The starting design is an 81-residue helical minibinder that rests against an IS110 family transposase from Allobaculum, possibly a single domain of that protein.

Target sequence: MTIQIQKSVCAGLDVHKNNVYACVCCSVKDPKTNVDVLKLKSKKFRSNHTDLSEMCDWILEMTKKILKSQPHDPIDVYMESTGKYSTPVYNVCEEKKLIPHIVNPKHVRMITGQKTDQKDAAWIAELGINGLLRESYIPERRI

Starting design: MLEEAEREFERIERELRTASEEEFFDVRIAAMRLLHDLRNEIEDEEEAQRLQPNGAAQLSREGFIRMFAEYFPAIVAALRQ

Predicted complex (target, then binder):
Amino acid sequence: MTIQIQKSVCAGLDVHKNNVYACVCCSVKDPKTNVDVLKLKSKKFRSNHTDLSEMCDWILEMTKKILKSQPHDPIDVYMESTGKYSTPVYNVCEEKKLIPHIVNPKHVRMITGQKTDQKDAAWIAELGINGLLRESYIPERRI
Amino acid sequence: MLEEAEREFERIERELRTASEEEFFDVRIAAMRLLHDLRNEIEDEEEAQRLQPNGAAQLSREGFIRMFAEYFPAIVAALRQ
Repeated sequence: MTIQIQKSVCAGLDVHKNNVYACVCCSVKDPKTNVDVLKLKSKKFRSNHTDLSEMCDWILEMTKKILKSQPHDPIDVYMESTGKYSTPVYNVCEEKKLIPHIVNPKHVRMITGQKTDQKDAAWIAELGINGLLRESYIPERRI
Repeated sequence: MLEEAEREFERIERELRTASEEEFFDVRIAAMRLLHDLRNEIEDEEEAQRLQPNGAAQLSREGFIRMFAEYFPAIVAALRQ
């Protein structure tokens, strides 16, 4: 039986044609109680390459700010496939040494009546930090 | 809203106990969804963040059920404040 390692950080992305909503979720050990507490931060970015690069930098900077000296693995970044809109986001994440994952849309679609896309990114991050996402296979576009 | 949430909690708790291995993954997502939706109704963001489960996939079936039964009433109590 394999014990799944608890993550200290992940990000969830809600990818649209013109915008990406990002949520960074960090598990921070409270030094007084020795209990892990989740901290979430969200931000909206445009889908052009420059702003996607800024998004990845923001994920890295917020992780450093929240976790400070707490060590962490490379940051897993979860998104559902939105066809051609998710591919550029995936590629920029790889450029920035983040670990992007395309996840099963069935689990994301179980969202009821969310009014903001920021909350959708937070939901994806919550599933990711809890280890409840399954990766969907997306063929590589490079030849 | 809270009466419907309590009925939903009881339904999901029963499903967590009886789900096949194949169904269990999805039932856990439904459980997390109920908690997520209720937390979104808490005005104090810091309080809501403190009521978020962590590491749910590492729990046994019984451990997950215990976690669900601990977080649901805590979230409900926060909403009644």

All structures here are computed, and every verdict on binding is a prediction drawn from scoring a modelled interface, with nothing measured.

The binder's second helix lays Phe25, Ile29, Met32 and His36 across a target surface that includes His107, Trp123 and Leu132, while its Arg39 forms a salt bridge with target Glu126. A binder loop adds backbone hydrogen bonds from residues 53 to 57 to target Asn130.

## Design 1: position 36

Changing binder histidine 36 to phenylalanine gives higher predicted affinity. Histidine lies against target Trp123 and hydrogen-bonds to Glu126; phenylalanine gives up that bond, keeps Trp123 and adds Ala122. This patch appears to reward nonpolar contact more than the polar link. The substitution enters the working design.

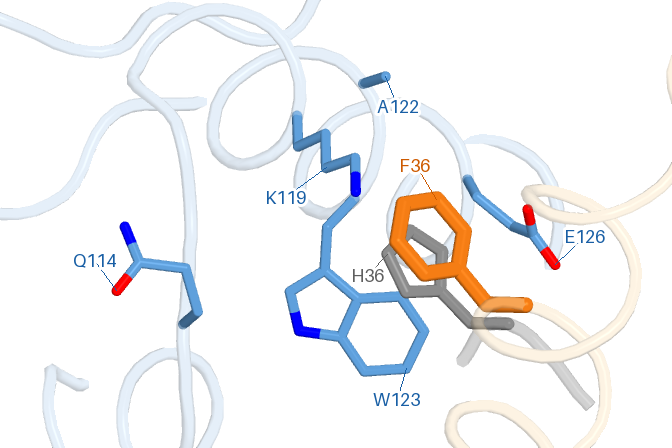
Histidine 36 (gray) to phenylalanine (orange), with target Gln114, Lys119, Ala122, Trp123 and Glu126 in blue. These views use one predicted model apiece and draw its polar contacts as dashes; the text goes by what most predictions agree on, which may be fewer bonds.

## Design 2: positions 33 and 70

With arginine 33 to leucine and glutamate 70 to aspartate, the modelled interface deteriorates. Leu33 keeps arginine's contact with target Trp123 and adds Leu127, but the binder shifts, and its Ile29 and Met32 both leave Trp123. Position 70 has no lasting target contact in either form, so position 33 is the likelier cause, though it is not tested alone.

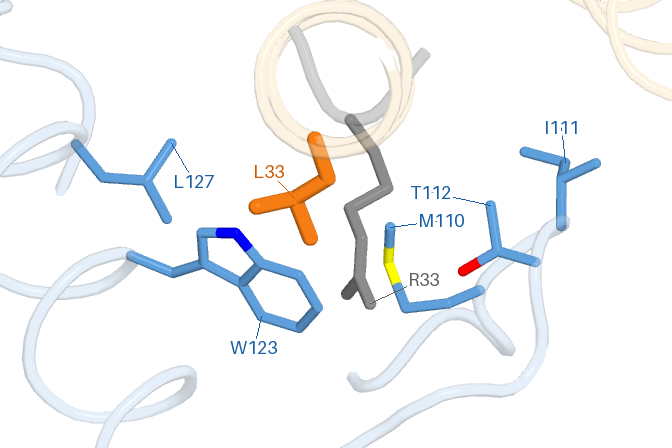
Arginine 33 to leucine, with target Met110, Trp123 and Leu127.

## Design 3: position 29

Isoleucine 29 to proline is far inferior by the score. Isoleucine sits against target Trp123 and Leu132, whereas the proline design cannot be placed reliably. Proline lacks the amide hydrogen that helical bonding needs, so it probably distorts the second helix.

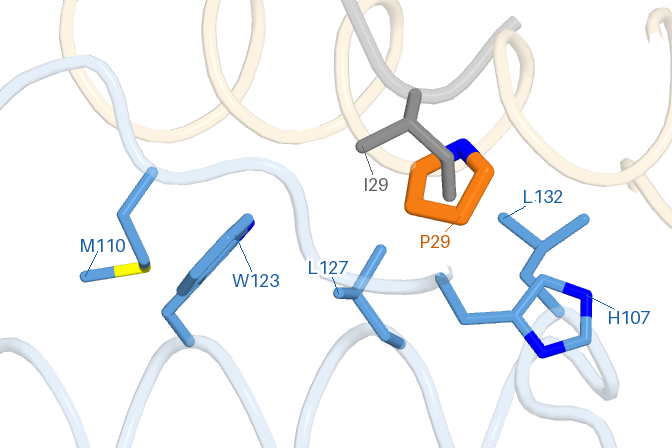
Isoleucine 29 to proline, with target His107, Trp123 and Leu132.

## Design 4: position 32

After methionine 32 to tryptophan, predicted affinity is much lower. The indole retains methionine's target partners, Trp123, Asn130 and Leu132, and even hydrogen-bonds to Glu126. However, binder Ile29 loses Trp123, and binder Pro53 and Asn54 lose their backbone bonds to Asn130. The bulky ring seems to gain its contact at its neighbours' expense.

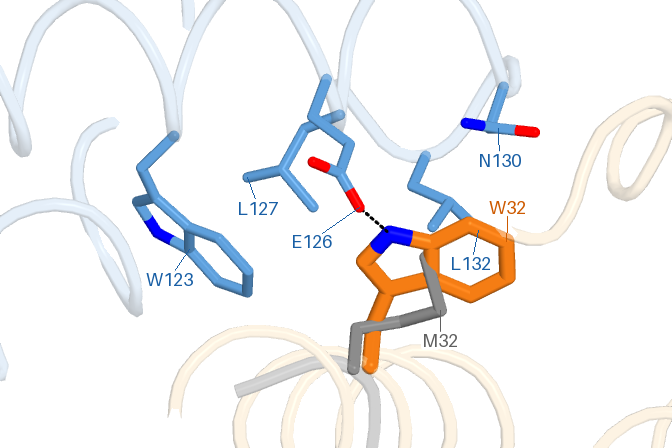
Methionine 32 to tryptophan, with target Trp123, Glu126, Asn130 and Leu132.

## Design 5: position 49

Glutamine 49 to alanine lowers predicted affinity. Glutamine, on the third helix, only brushes target residues 37 to 40, and alanine grazes just Val37 and Leu38. Such faint contacts do not clearly explain the loss.

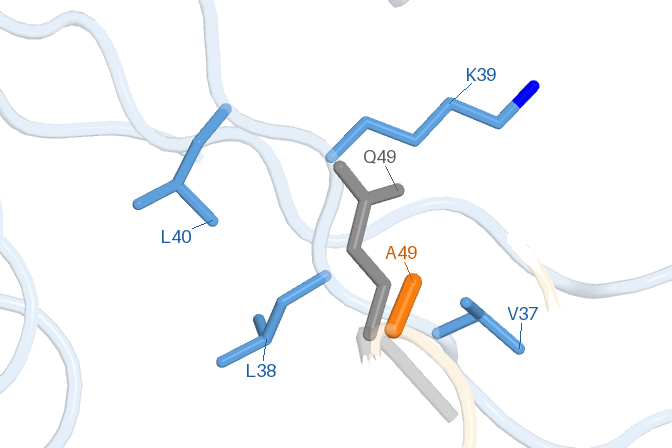
Glutamine 49 to alanine, with target Val37, Leu38, Lys39 and Leu40.

## Design 6: positions 25 and 55

When phenylalanine 25 to isoleucine is paired with glycine 55 to tyrosine, the modelled interface deteriorates sharply. Phenylalanine's packing against target His107, Leu132 and Arg134 dwindles to glancing contact with the latter two. The binder moves, and its residues 53 to 55 lose their backbone bonds to target Asn130. Losing the aromatic ring could be responsible, as could crowding a loop that relies on glycine's flexibility.

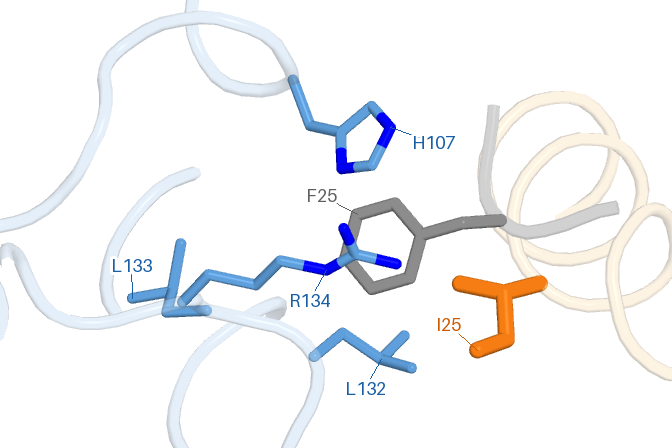
Phenylalanine 25 to isoleucine, with target His107, Leu132 and Arg134.

## Design 7: positions 28 and 58

The design combining arginine 28 to glutamine with glutamine 58 to leucine is superior by the score. Position 28 loosens its contact with target Leu132, while position 58 now lies against target Gln4 as well as Gln6. Broader packing by leucine is a plausible reason, but neither substitution can be credited alone. Both join the working design.

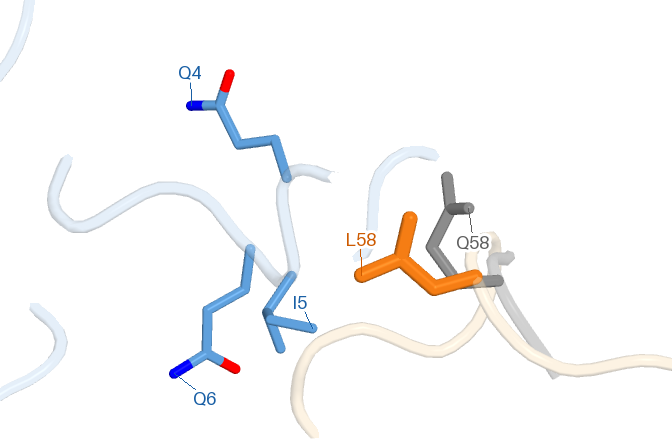
Glutamine 58 to leucine, with target Gln4, Ile5 and Gln6.

## Design 8: positions 25 and 40

Phenylalanine 25 to leucine, together with asparagine 40 to tyrosine, leaves predicted affinity about the same. Leu25 holds target Leu132 and Arg134 but not His107, and Tyr40 meets target Lys119 as asparagine does. Binder Ile29 picks up His107 and binder Asp37 forms a salt bridge with Lys119, perhaps compensating. Neither substitution is kept.

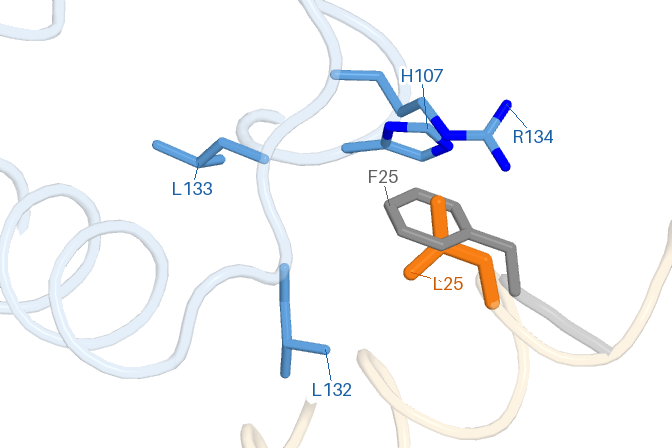
Phenylalanine 25 to leucine, with target His107, Leu132 and Arg134.

## Design 9: positions 36 and 54

Phenylalanine 36 to histidine plus asparagine 54 to glutamine is inferior by the score. His36 regains its bond to target Glu126 but surrenders contact with Lys119 and Ala122. Gln54 preserves asparagine's contacts, including bonds to target Gln6 and Ser27, and adds a bond to the backbone of target Asp36. Design 1 suggests that the reversal at 36 is costly; the effect of Gln54 alone is unknown.

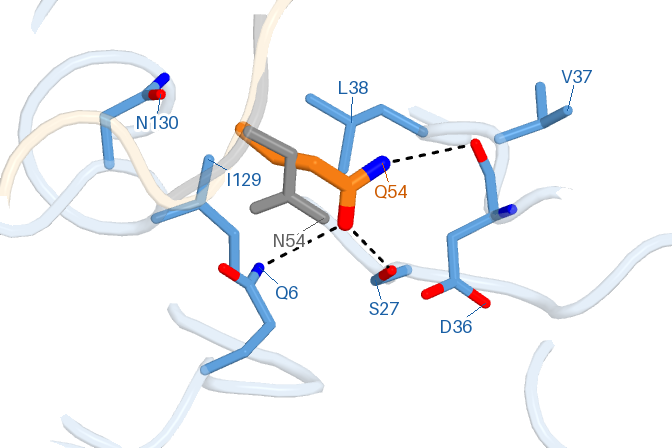
Asparagine 54 to glutamine, with target Gln6, Ser27, Asp36, Leu38 and Asn130.

## Design 10: position 58

With leucine 58 to isoleucine, predicted affinity is lower. The side chain keeps target Gln4 but trades Gln6 for Ile5, and binder Ile29 loses target Trp123. Since the two isomers are similarly hydrophobic, the position of the branch probably matters.

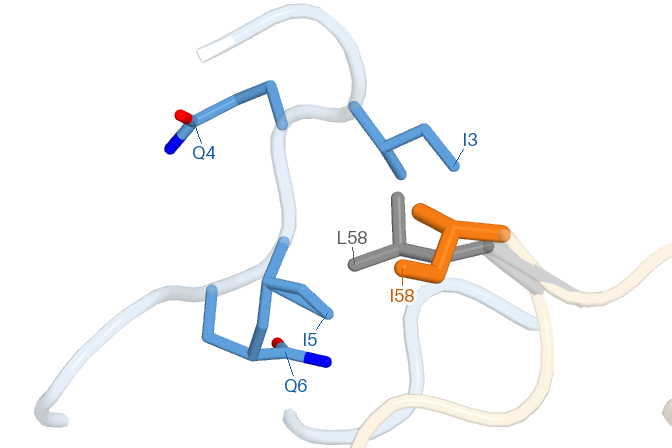
Leucine 58 to isoleucine, with target Gln4, Ile5 and Gln6.

## Design 11: positions 32 and 53

Methionine 32 to leucine and proline 53 to isoleucine together make the modelled interface deteriorate greatly. Leu32 reaches target Trp123 but no longer Asn130 or Leu132. Ile53 maintains the backbone bond to Asn130, while neighbouring Asn54 loses its own. Leucine's shorter reach and the loss of proline's rigidity may each contribute.

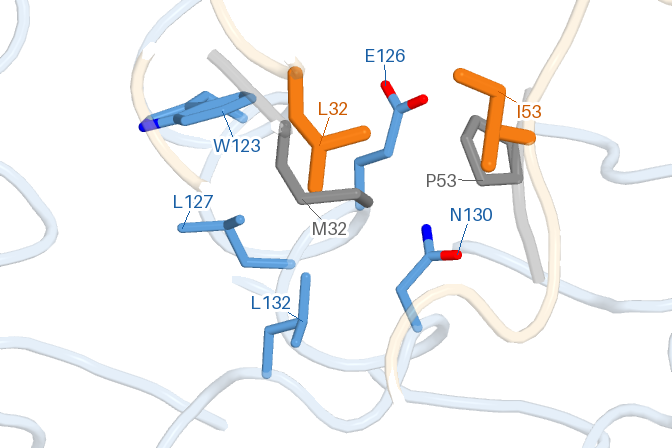
Methionine 32 to leucine and proline 53 to isoleucine, with target Trp123, Asn130 and Leu132.

## Design 12: position 32

Methionine 32 to asparagine yields much lower predicted affinity. This short, polar side chain retains only target Trp123, and binder Pro53 and Asn54 lose their bonds to target Asn130, although some packing appears elsewhere. Every design replacing Met32 loses the Asn54 bond, suggesting that methionine's long, flexible chain lets helix and loop settle together.

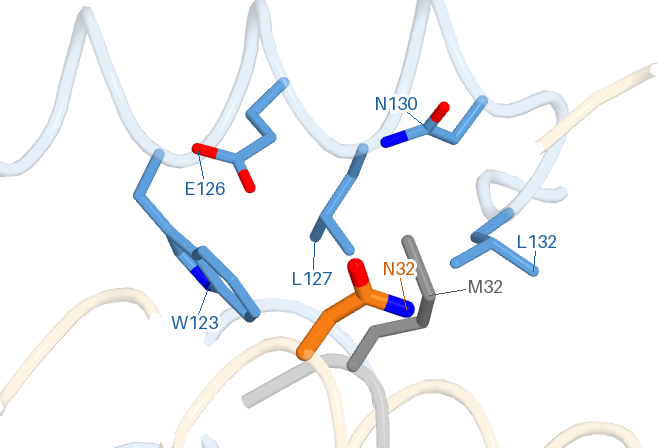
Methionine 32 to asparagine, with target Trp123, Asn130 and Leu132.

## Design 13: position 49

Glutamine 49 to arginine is inferior by the score. Arginine skims target Leu38 and Lys39 and, like alanine, lacks glutamine's light touch on target Leu40. That shared loss may matter, but the contacts are too slight to establish a cause.

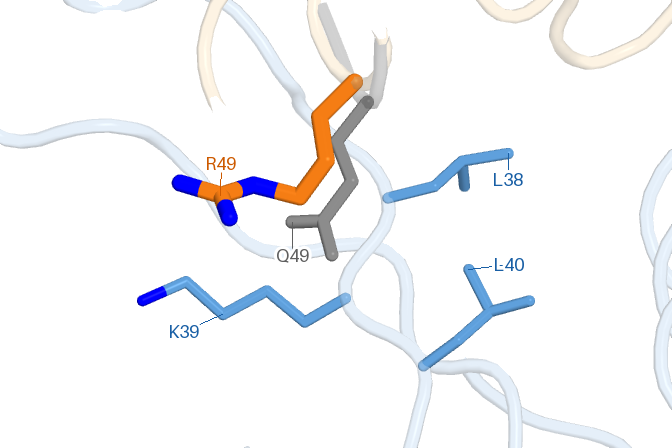
Glutamine 49 to arginine, with target Leu38, Lys39 and Leu40.

## Design 14: position 39

On changing arginine 39 to proline, the modelled interface deteriorates severely. No dependable arrangement of the complex emerges. Proline cannot reproduce arginine's salt bridge with target Glu126 and probably disrupts the helix too, so the value of the charge alone remains uncertain.

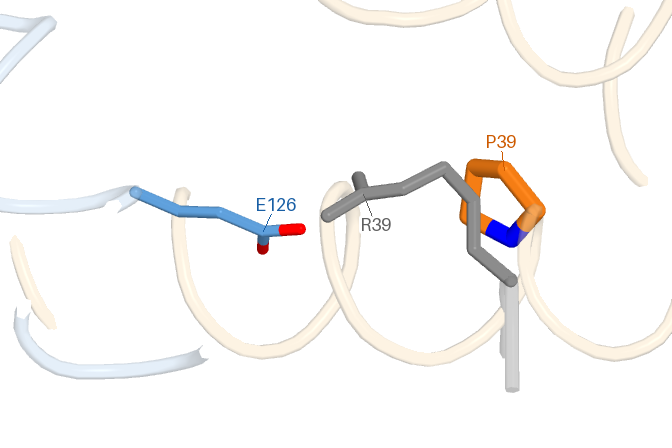
Arginine 39 to proline, with target Glu126.

## Design 15: position 52

With glutamine 52 to isoleucine, the modelled interface improves. In the loop, glutamine contacts target Leu38 and hydrogen-bonds to Glu126; isoleucine nestles against both and also reaches target Leu40. Binder Gln49 now packs against that leucine and bonds to its backbone. A nonpolar side chain seems to suit these strand leucines, and Ile52 is carried forward.

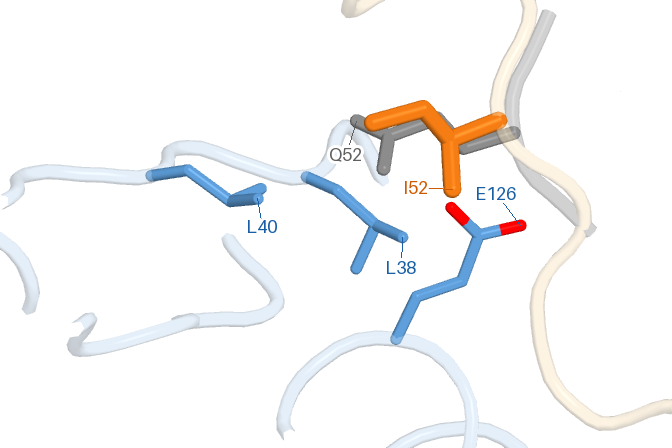
Glutamine 52 to isoleucine, with target Leu38, Leu40 and Glu126.

## Design 16: position 25

Phenylalanine 25 to tryptophan is roughly equivalent by the score. Tryptophan keeps target His107 and Arg134 and exchanges packing against Leu132 for a bond to its backbone. Binder Asp26 loses its bond to His107, and binder Gln49 its packing against target Leu40. Gains and losses appear to cancel, and Phe25 stays.

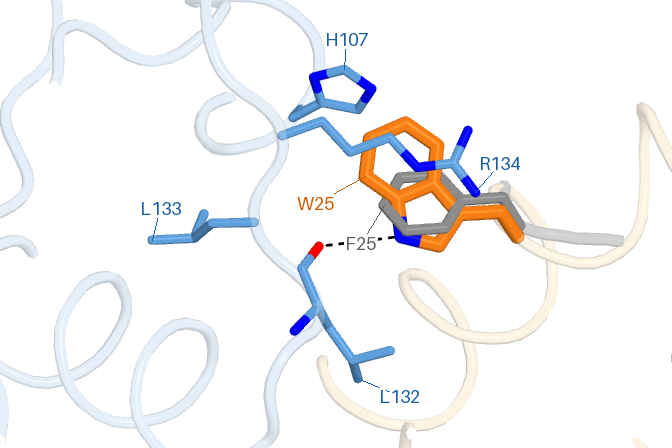
Phenylalanine 25 to tryptophan, with target His107, Leu132 and Arg134.

## What the predictions favor

Design 15 is the best overall, with a confidently modelled interface and far higher predicted affinity than the start. It carries histidine 36 to phenylalanine, arginine 28 to glutamine, glutamine 58 to leucine and glutamine 52 to isoleucine.

Final design: MLEEAEREFERIERELRTASEEEFFDVQIAAMRLLFDLRNEIEDEEEAQRLIPNGAALLSREGFIRMFAEYFPAIVAALRQ

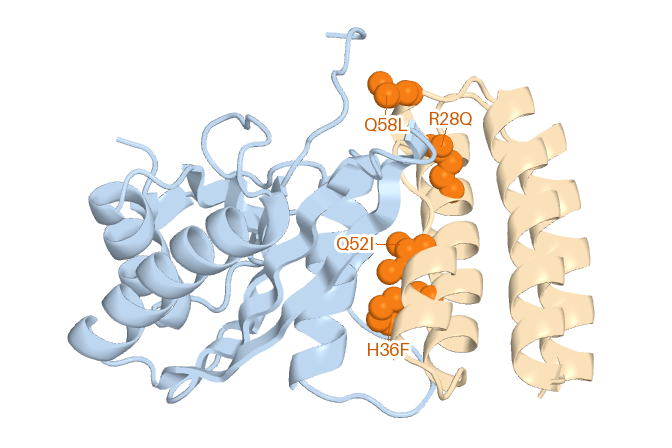
The final complex, with the target pale blue, the binder pale orange and side chains that differ from the start as orange spheres.

On the binder's second helix, the predictions favor a hydrophobic stripe of Ile29, Met32 and Phe36 against target Trp123, with methionine strongly preferred to the bulkier or shorter residues tried. Position 25 accepts a large aromatic ring, and leucine at least alongside Tyr40. Arg39 supplies a positive partner for target Glu126.

Around the binder's loop, they favor glutamine at 49, isoleucine at 52, leucine over isoleucine at 58, and an intact run of backbone bonds from residues 53 to 57 to target Asn130. At both 36 and 52, nonpolar packing fares better than a hydrogen bond to target Glu126. The changes to avoid, by these predictions, are prolines in the second helix and substitutions that pull the binder off target Trp123 or loosen its loop from Asn130.